# Substitutions in a minibinder against dihydrofolate reductase

The target is dihydrofolate reductase from Actinomycetes.

Target sequence: MSDVSGAGKVVVNRAMSLDGFIAGPGHAMDWIFEYLTGDMFPEVMASTGAMLIGRGTYEVAKRMAGQGTPYDGGAQFVLTHEPPHEPDPAVTFLSCDIEEAVATARSAAGGKNLEILGADVAAQCLRRGLVDEILVYVVPVLLGDGVRFSPPSLDRIDLEPLSNTRSGAVTMLRFRVRK

Starting binder sequence: MSRRRRRRERYRRFARRILRIFSPRERRYILRFLIRAALNAAPDDLFDDDDDDDDDDRENYEDFVEFVRELEKEIRR

The predicted pose of the binder on its target:
């Protein structure tokens, strides 16, 4: 009989087209706009206590939010072997391997979930078996091309369904990653 | 020439829709979702600025990033 521990899950959370793209050709993002509803996100926001991103993702985040945090729902960690010269009080830079980075960020989540953002860090986490759950918002669009959800050359990963729900035209699917 | 202008017009229509039909709390959630979506879909950062083949992809993404930035300012008011 397993009990409830204080440790949350490592989660990958994405919106994607029915045919598996998270952005259209040219990294187009506007295909999602008309499908958004106000009840898609509150549970994820309430359940997330930390984020882990890579250095390239951090640089993009700075362009969107200027100084400070692009994601104000918990502790923020940036995995890089060369932290920038200027300090950023909104984030903690980590220069360890990915397993240690995930452990550190997960611990900081305070019993809530750690969200993995960005394609590169997520791919590393998926390949190394570090992801516990996948949540996808399936938007009812076929894009035909674009940025794929799945990293290239990913070995087969089996998933166990946890829930499916709907918000408007969006299907929300949660899976446990089998170990 | 007019493709970029049409894209920016779609973004403006979407921003007006968000401000019209969603509560302040819902707008904040949508903003956070758009930020995550942009971060997860970011293009490779290795391209040289003088590569003509990448100009449209970079332009599309940069327009989205600017849209998210402008929306954040509007919601913050």
């Amino acid at each position: 009989m397993s009990d409830v521990s204080g440790a949350g899950k490592v989660v990958v959370n994405r919106a994607m087209s029915l045919d598996g793209f998270i952005a259209g050709p040219g990294h187009a993002m506007d295909w999602i706009f008309e499908y958004l509803t106000g009840d898609m996100f509150p549970e994820v926001m309430a359940s997330t206590g930390a984020m882990l991103i890579g250095r390239g993702t951090y640089e993009v985040a700075k362009r969107m939010a200027g100084q400070g945090t692009p994601y104000d729902g918990g502790a923020q960690f940036v995995l890089t072997h060369e932290p920038p010269h200027e300090p950023d009080p909104a984030v903690t830079f980590l220069s360890c391997d990915i397993e240690e980075a995930v452990a550190t960020a997960r611990s900081a989540a305070g019993g809530k979930n750690l969200e993995i953002l960005g394609a590169d860090v997520a791919a590393q986490c998926l390949r190394r078996g570090l992801v516990d759950e996948i949540l996808v918002y399936v938007v009812p669009v076929l894009l035909g091309d674009g940025v794929r959800f799945s990293p290239p050359s990913l070995d087969r990963i089996d998933l166990e369904p946890l829930s499916n729900t709907r918000s408007g035209a969006v299907t929300m699917l949660r899976f446990r990653v089998r170990k | 020439m007019s493709r970029r202008r049409r894209r920016r017009e779609r973004y403006r229509r979407f921003a007006r829709r968000i401000l019209r039909i969603f509560s302040p709390r819902e707008r904040r959630y949508i903003l956070r979702f758009l930020i995550r979506a942009a971060l997860n879909a970011a293009p490779d950062d290795l391209f040289d600025d003088d590569d003509d083949d990448d100009d449209d992809d970079r332009e599309n993404y940069e327009d989205f990033v600017e849209f998210v930035r402008e929306l954040e300012k509007e919601i913050r008011r």

All structures and outcomes here are computed rather than measured, and real binding may differ.

## Round 1

Predicted binding under R17V/F22Y/R32K/R36F is essentially preserved, and the starting design remains the template, the best design so far. In binder helix 2, F36 trades arginine's salt bridge to target E115 for contact with target residues including F41, L117 and Y137, while K32 keeps the salt bridge to target D72. V17 loses a hydrogen bond to the target backbone and Y22 gains one, so the changes may offset each other.

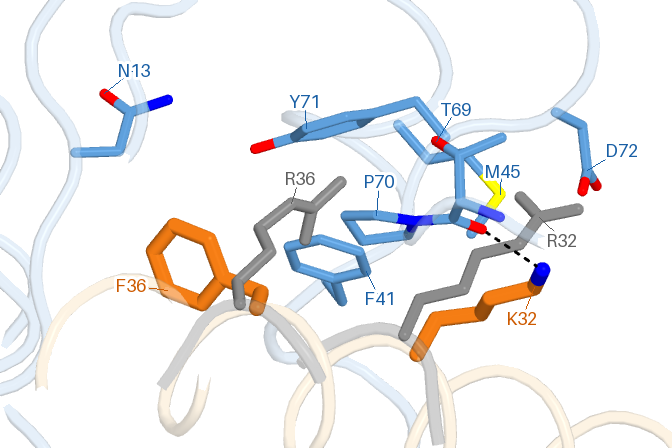
R36F and R32K near target F41, M45, Y71 and D72, with old side chains gray, new ones orange and target residues blue. In every panel, a dashed line is a polar contact in that particular model; the discussion ignores those that don't recur across predictions.

## Round 2

Per the model, L34Y/L39H/D57T probably lowers affinity sharply, and the template stands. Binder L39, in helix 2, lies against target T57, V60, A61 and M64. Histidine keeps only T57 of these, though it reaches target L117. A polar ring plausibly suits this largely nonpolar patch poorly, but T57 on the binder also loses touch with target G26.

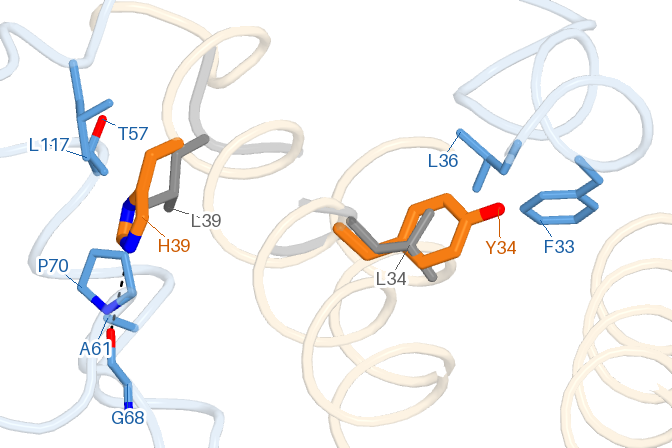
L39H and L34Y with target F33, L36, T57, A61 and L117.

## Round 3

Modelled binding with A38W/N40H/D57H worsens greatly, so none is kept. Binder N40 hydrogen-bonds to target R14 and the backbone of G118; histidine bonds instead to target E115 and the N13 backbone. Bulky W38 touches more of the target than alanine does, yet binder F33 slips from target A15 and I32, suggesting that the larger residues unsettle helix 2.

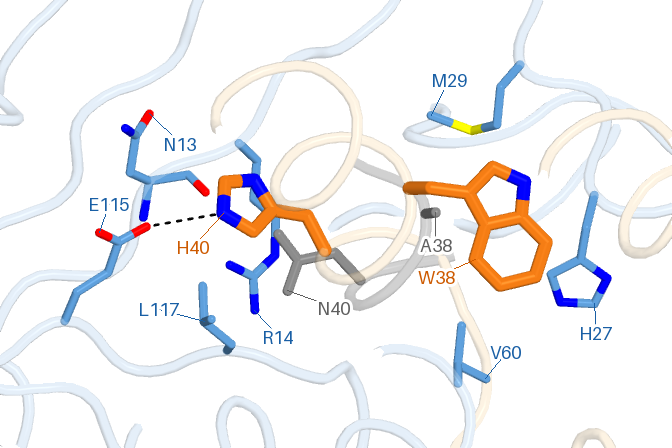
N40H and A38W with target N13, R14, M29, V60 and E115.

## Round 4

Consider F14Y/Y29E/A42M/F64R. Expected affinity falls far below that of the template, which is retained. Binder Y29 covers target F41, P42 and M45, whereas glutamate reaches only F41. In helix 3, arginine replaces the F64 ring that rests on target M29 and F33. Both substitutions put charge against nonpolar surface, a possible cause of the loss.

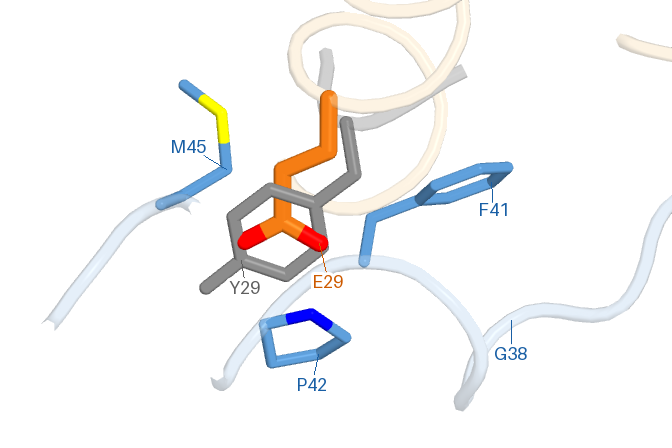
Y29E with target G38, F41, P42 and M45.

## Round 5

R10H/F33Y/Y61K renders the binder much less sticky in the prediction and is discarded. Binder F33 sits among target A15, I32, L36 and F41; tyrosine exchanges I32 for Y137 and brings a hydroxyl that may be costly to bury. H10 also forfeits the salt bridge to target D30, and K61 leaves target H27 and V60, so the cause cannot be narrowed to one position.

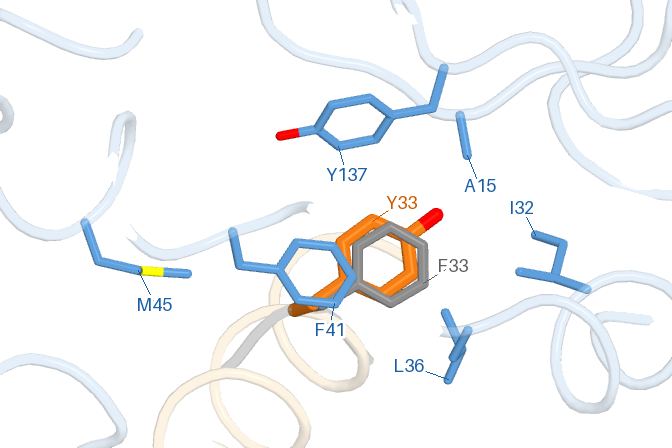
F33Y with target A15, I32, L36, F41 and Y137.

## Round 6

Computed binding under F14H/R17H/A41P/E62A is about the same, and the template is unchanged. Binder P41 keeps alanine's backbone hydrogen bond to target H27 and moves from target M29 toward I22, A23 and V147. In helix 1, H14 still meets target F33 but not L36, and H17 loses its bond to the target backbone. These losses appear either minor or compensated.

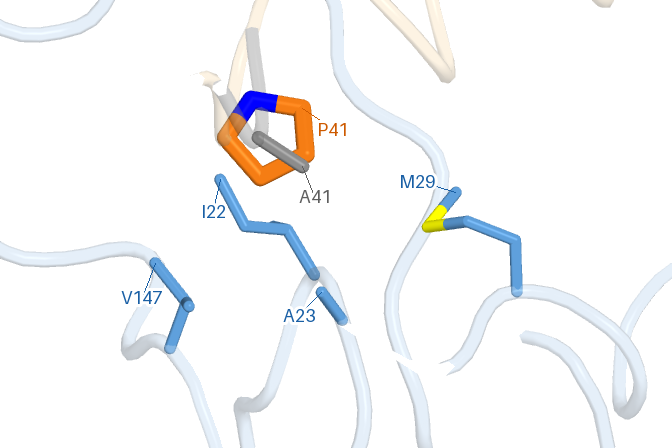
A41P with target I22, A23, M29 and V147.

## Round 7

According to the model, F14N/L39M/F64V/F67H probably lowers affinity, and it is not adopted. Binder M39 stays nonpolar and extends to target I53 and L117, but leaves V60. Meanwhile the binder loses phenylalanines that surround target F33, and V64 no longer reaches that ring. Thinner nonpolar cover there could matter as much as the methionine.

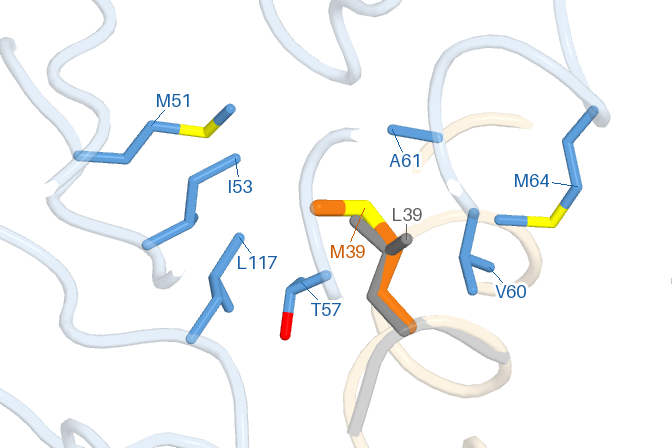
L39M with target I53, T57, V60, A61, M64 and L117.

## Round 8

Predicted binding with Y29N/I35R/R36N/D56E improves, and this design becomes the template. Binder N36 gives up arginine's bonds to target Y71 and E115, instead hydrogen-bonding to target N13 and touching F41. Binder N29 bonds to the backbone of target G38 while staying against P42 and M45. R35 retains target M64, and E56 only grazes target G26. Compact, neutral amides may fit this face of helix 2 better, although no substitution is tested alone.

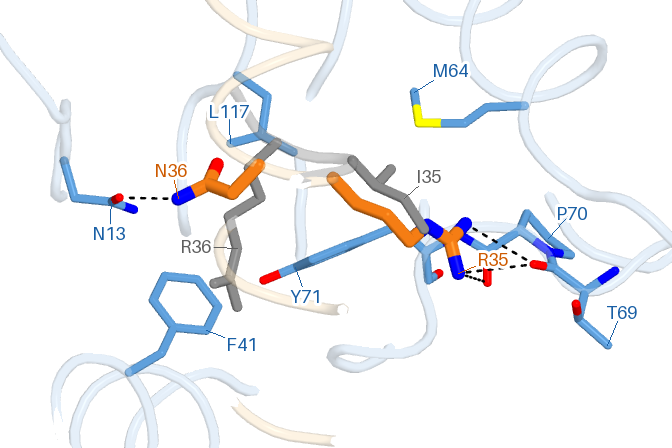
R36N and I35R with target N13, F41, M64, P70 and Y71.

## Round 9

Take R17A/F22M/R35W. Expected affinity is lowered, and the round 8 template stays. Binder W35 adds target P70 to its contact with M64, M22 adds target G38, and A17 removes only a marginal contact. These changes do not explain the decline, though elsewhere binder N29 loses its bond to target G38 and binder N36 leaves target F41.

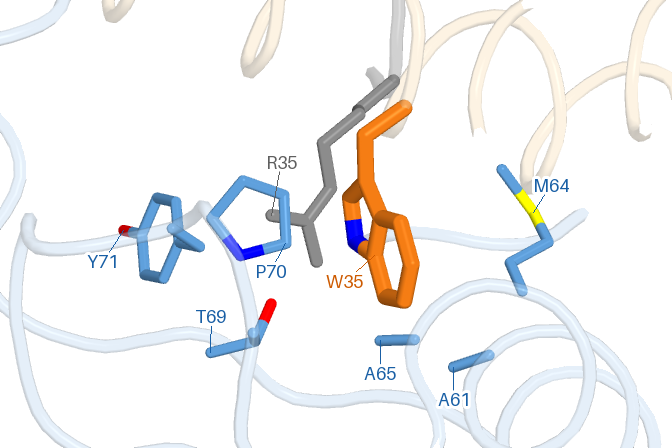
R35W with target M64, T69, P70 and Y71.

## Round 10

Y11H/A41T/V65L makes the binder stickier in the model, and all three substitutions enter the template. Binder H11 turns tyrosine's simple contact with target D30 into a hydrogen bond while staying on target F33. T41 adds target I22 and A23 without giving up M29 or the backbone bond to H27, and L65, like valine, rests on target M64. Proline at 41 also reached I22 and A23 but lost M29, so extending an intact set of contacts may be what helps.

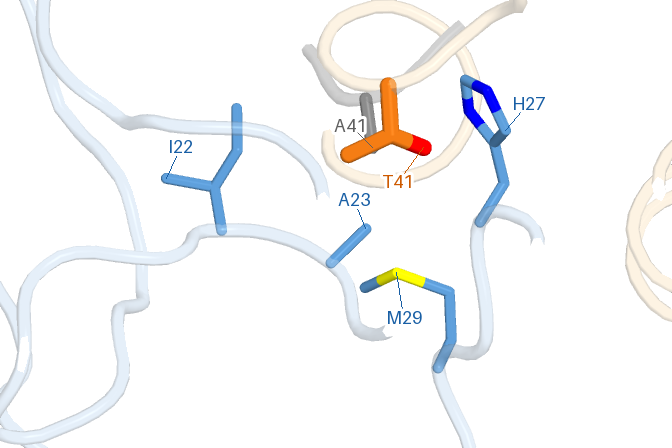
A41T with target I22, A23, H27 and M29.

## Round 11

Predicted binding under F14L/L39D/A42R/F47Y is severely impaired, leaving the round 10 template in place. Binder D39 keeps only target T57 and puts a carboxylate where leucine met nonpolar side chains, probably an expensive exchange. Y47 abandons the loop phenylalanine's site on target E59, V60 and R63 for P151 and P152. A new hydrogen bond from binder R42 to target T57 does not rescue the design.

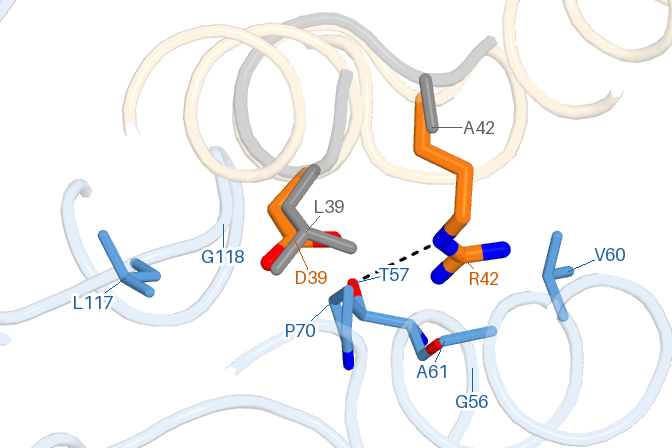
L39D and A42R with target G56, T57, V60 and A61.

## Round 12

Per the model, E26Y/A37F/L39N/N40L probably cuts affinity drastically, and it is set aside. The binder cannot be placed reliably on the target, so its new contacts are unknown. The substitutions make nonpolar position 39 polar and strip position 40 of the amide that bonds to target R14 and G118, a reversal that may undo the seating of helix 2.

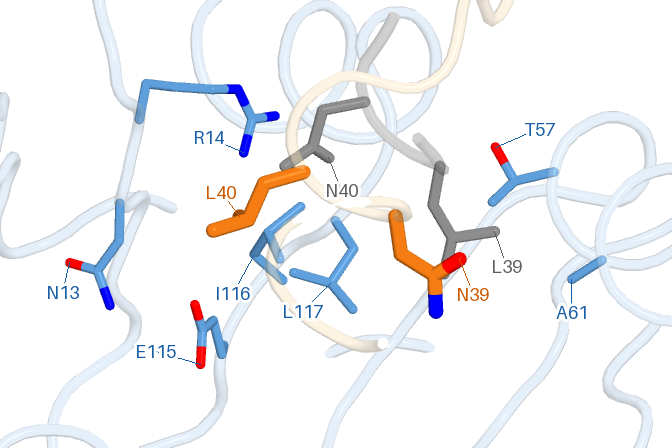
N40L and L39N with target R14, T57, A61 and L117.

## Round 13

Computed binding with F14Q/P43D/F47T/D57S worsens, and the template is kept. In the binder loop after helix 2, D43 loses proline's contact with target H27, and T47 loses phenylalanine's with target E59, V60 and R63. Q14 also leaves target L36. The loop seems to contribute real binding surface in the model, which these small polar residues fail to supply.

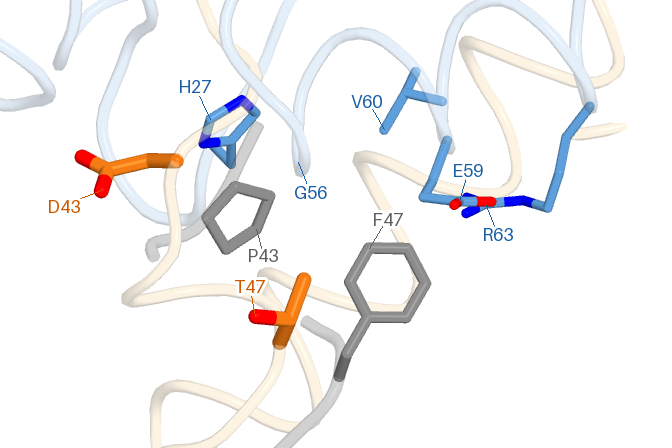
F47T and P43D with target H27, E59, V60 and R63.

## Round 14

Consider E26V/A37K/E72T. Expected affinity is neither appreciably raised nor lowered, so the template stays. Where binder A37 only brushes target M29, lysine lies along target M29 and I32 and hydrogen-bonds to the I22 backbone. V26 keeps target G38, and T72 drops a faint contact with target M64. The added bond brings no evident net benefit, perhaps because lysine must shed water to form it.

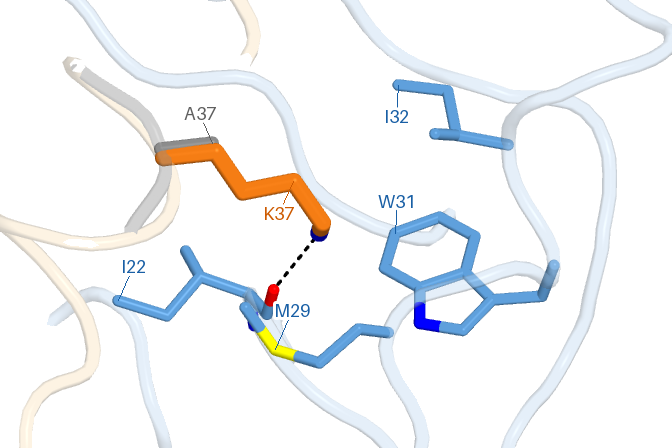
A37K with target I22, M29, W31 and I32.

## Round 15

E26P/R35D/N36D/L39R leaves the binder far less sticky in the prediction and is not carried forward. Binder R39 finds a hydrogen bond to target Q76 but loses target V60, A61 and M64. D36 brings negative charge close to target E115, and D35 all but leaves target M64. Repulsion and lost nonpolar contact probably compound each other.

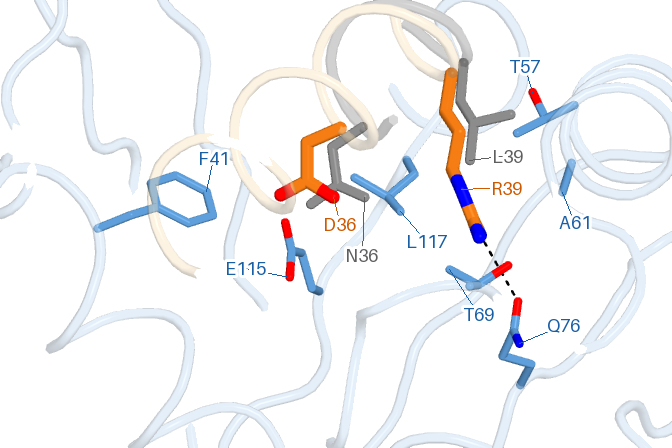
L39R and N36D with target T57, A61, Q76 and E115.

## Round 16

Modelled binding under F14W/F33I/L39E/R69Q is heavily impaired, and the template is unchanged. The binder shifts on the target. Its I33 touches only target M40 and F41, vacating the site that phenylalanine fills among target A15, I32, L36 and Y137, while E39 retains only target T57. Weakening both nonpolar anchors of helix 2 plausibly allows the movement.

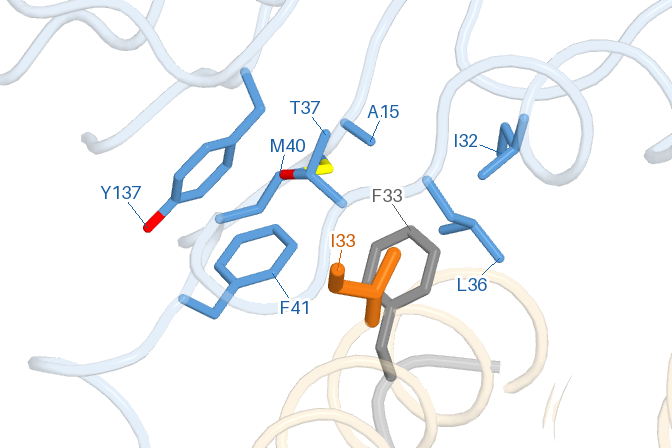
F33I with target A15, I32, L36, M40, F41 and Y137.

## Round 17

By the model's estimate, F22Y/I30E/R32N probably lowers affinity, and it is dropped. Binder R32 reaches target D72 and bonds to the M45 backbone; the shorter N32 does neither, touching target F41 instead. E30 trades isoleucine's contact with target F41 for L36 and a bond to the G38 backbone. F22Y was tolerated in round 1 alongside lysine at 32, which points tentatively to positions 30 and 32.

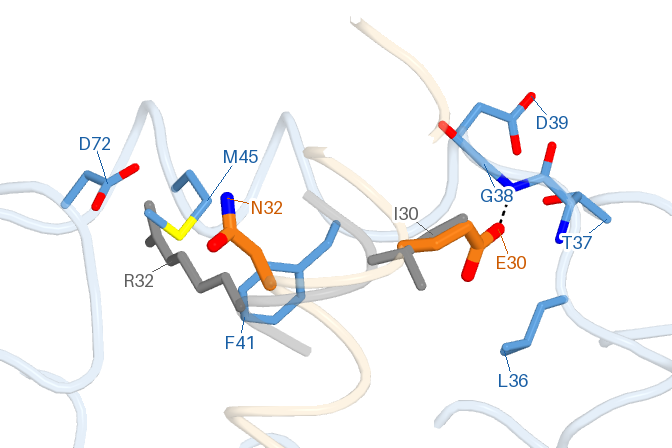
R32N and I30E with target L36, G38, F41, M45 and D72.

## Round 18

Predicted binding with H11F/F22A/N36M worsens greatly, and the template stands. Binder F11 cannot make histidine's hydrogen bond to target D30, and A22 loses target T37 and G38. M36 lies against target E115 and L117, while binder R32 loses its hold on target M45 and D72. Since phenylalanine at 36 was tolerated in round 1, nonpolar character there is unlikely to be the whole explanation.

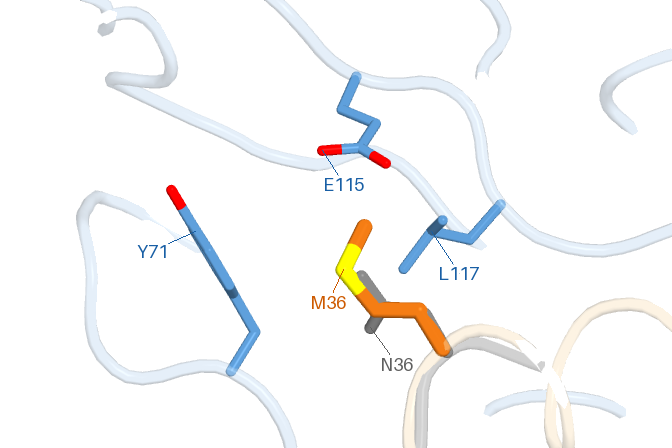
N36M with target Y71, E115 and L117.

## What the target asks of a binder

The best design overall is that of round 10, which carries Y11H/Y29N/I35R/R36N/A41T/D56E/V65L. It is predicted to bind better than the start, with a confidently modelled interface.

Final binder sequence: MSRRRRRRERHRRFARRILRIFSPRERRNILRFLRNAALNTAPDDLFDDDDDDDDEDRENYEDFLEFVRELEKEIRR

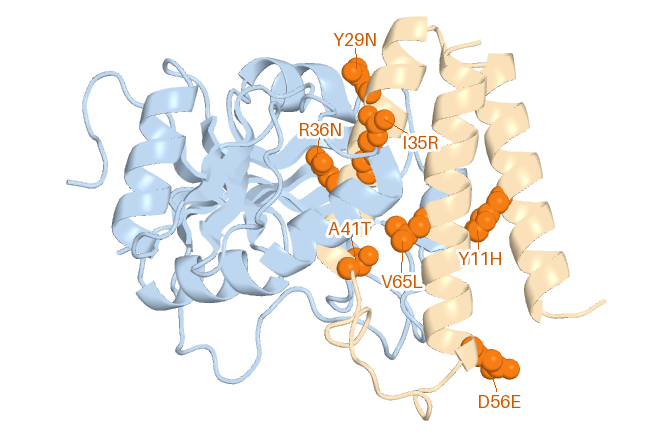
The final complex, with the target pale blue, the binder pale orange and side chains that differ from the start as orange spheres.

Every round changes several positions, so preferences for single residues are inferences. The predictions favor a helix 2 anchored by binder F33, among target A15, I32, L36, F41 and Y137, and by binder L39, against target T57, V60, A61 and M64. Beside them, the amide of binder N40 bonds to target R14 and G118. Every design that replaces one of these residues fares worse.

Around this core, the predictions favor aromatic cover for target F33 from binder positions 14, 64 and 67, phenylalanine at loop position 47, and a long basic side chain at 32 near target D72. The improved designs bring neutral amides at 29 and 36, histidine at 11 to bond with target D30, and threonine at 41 against target I22, A23 and M29. Binder positions 17, 26 and 37 appear more permissive.

The substitutions to avoid are polar or charged residues at binder position 39, an acid at 36 near target E115, and small side chains that vacate loop positions 22 or 47. Extra bulk or a new hydrogen bond is not expected to make up for a disturbed anchor.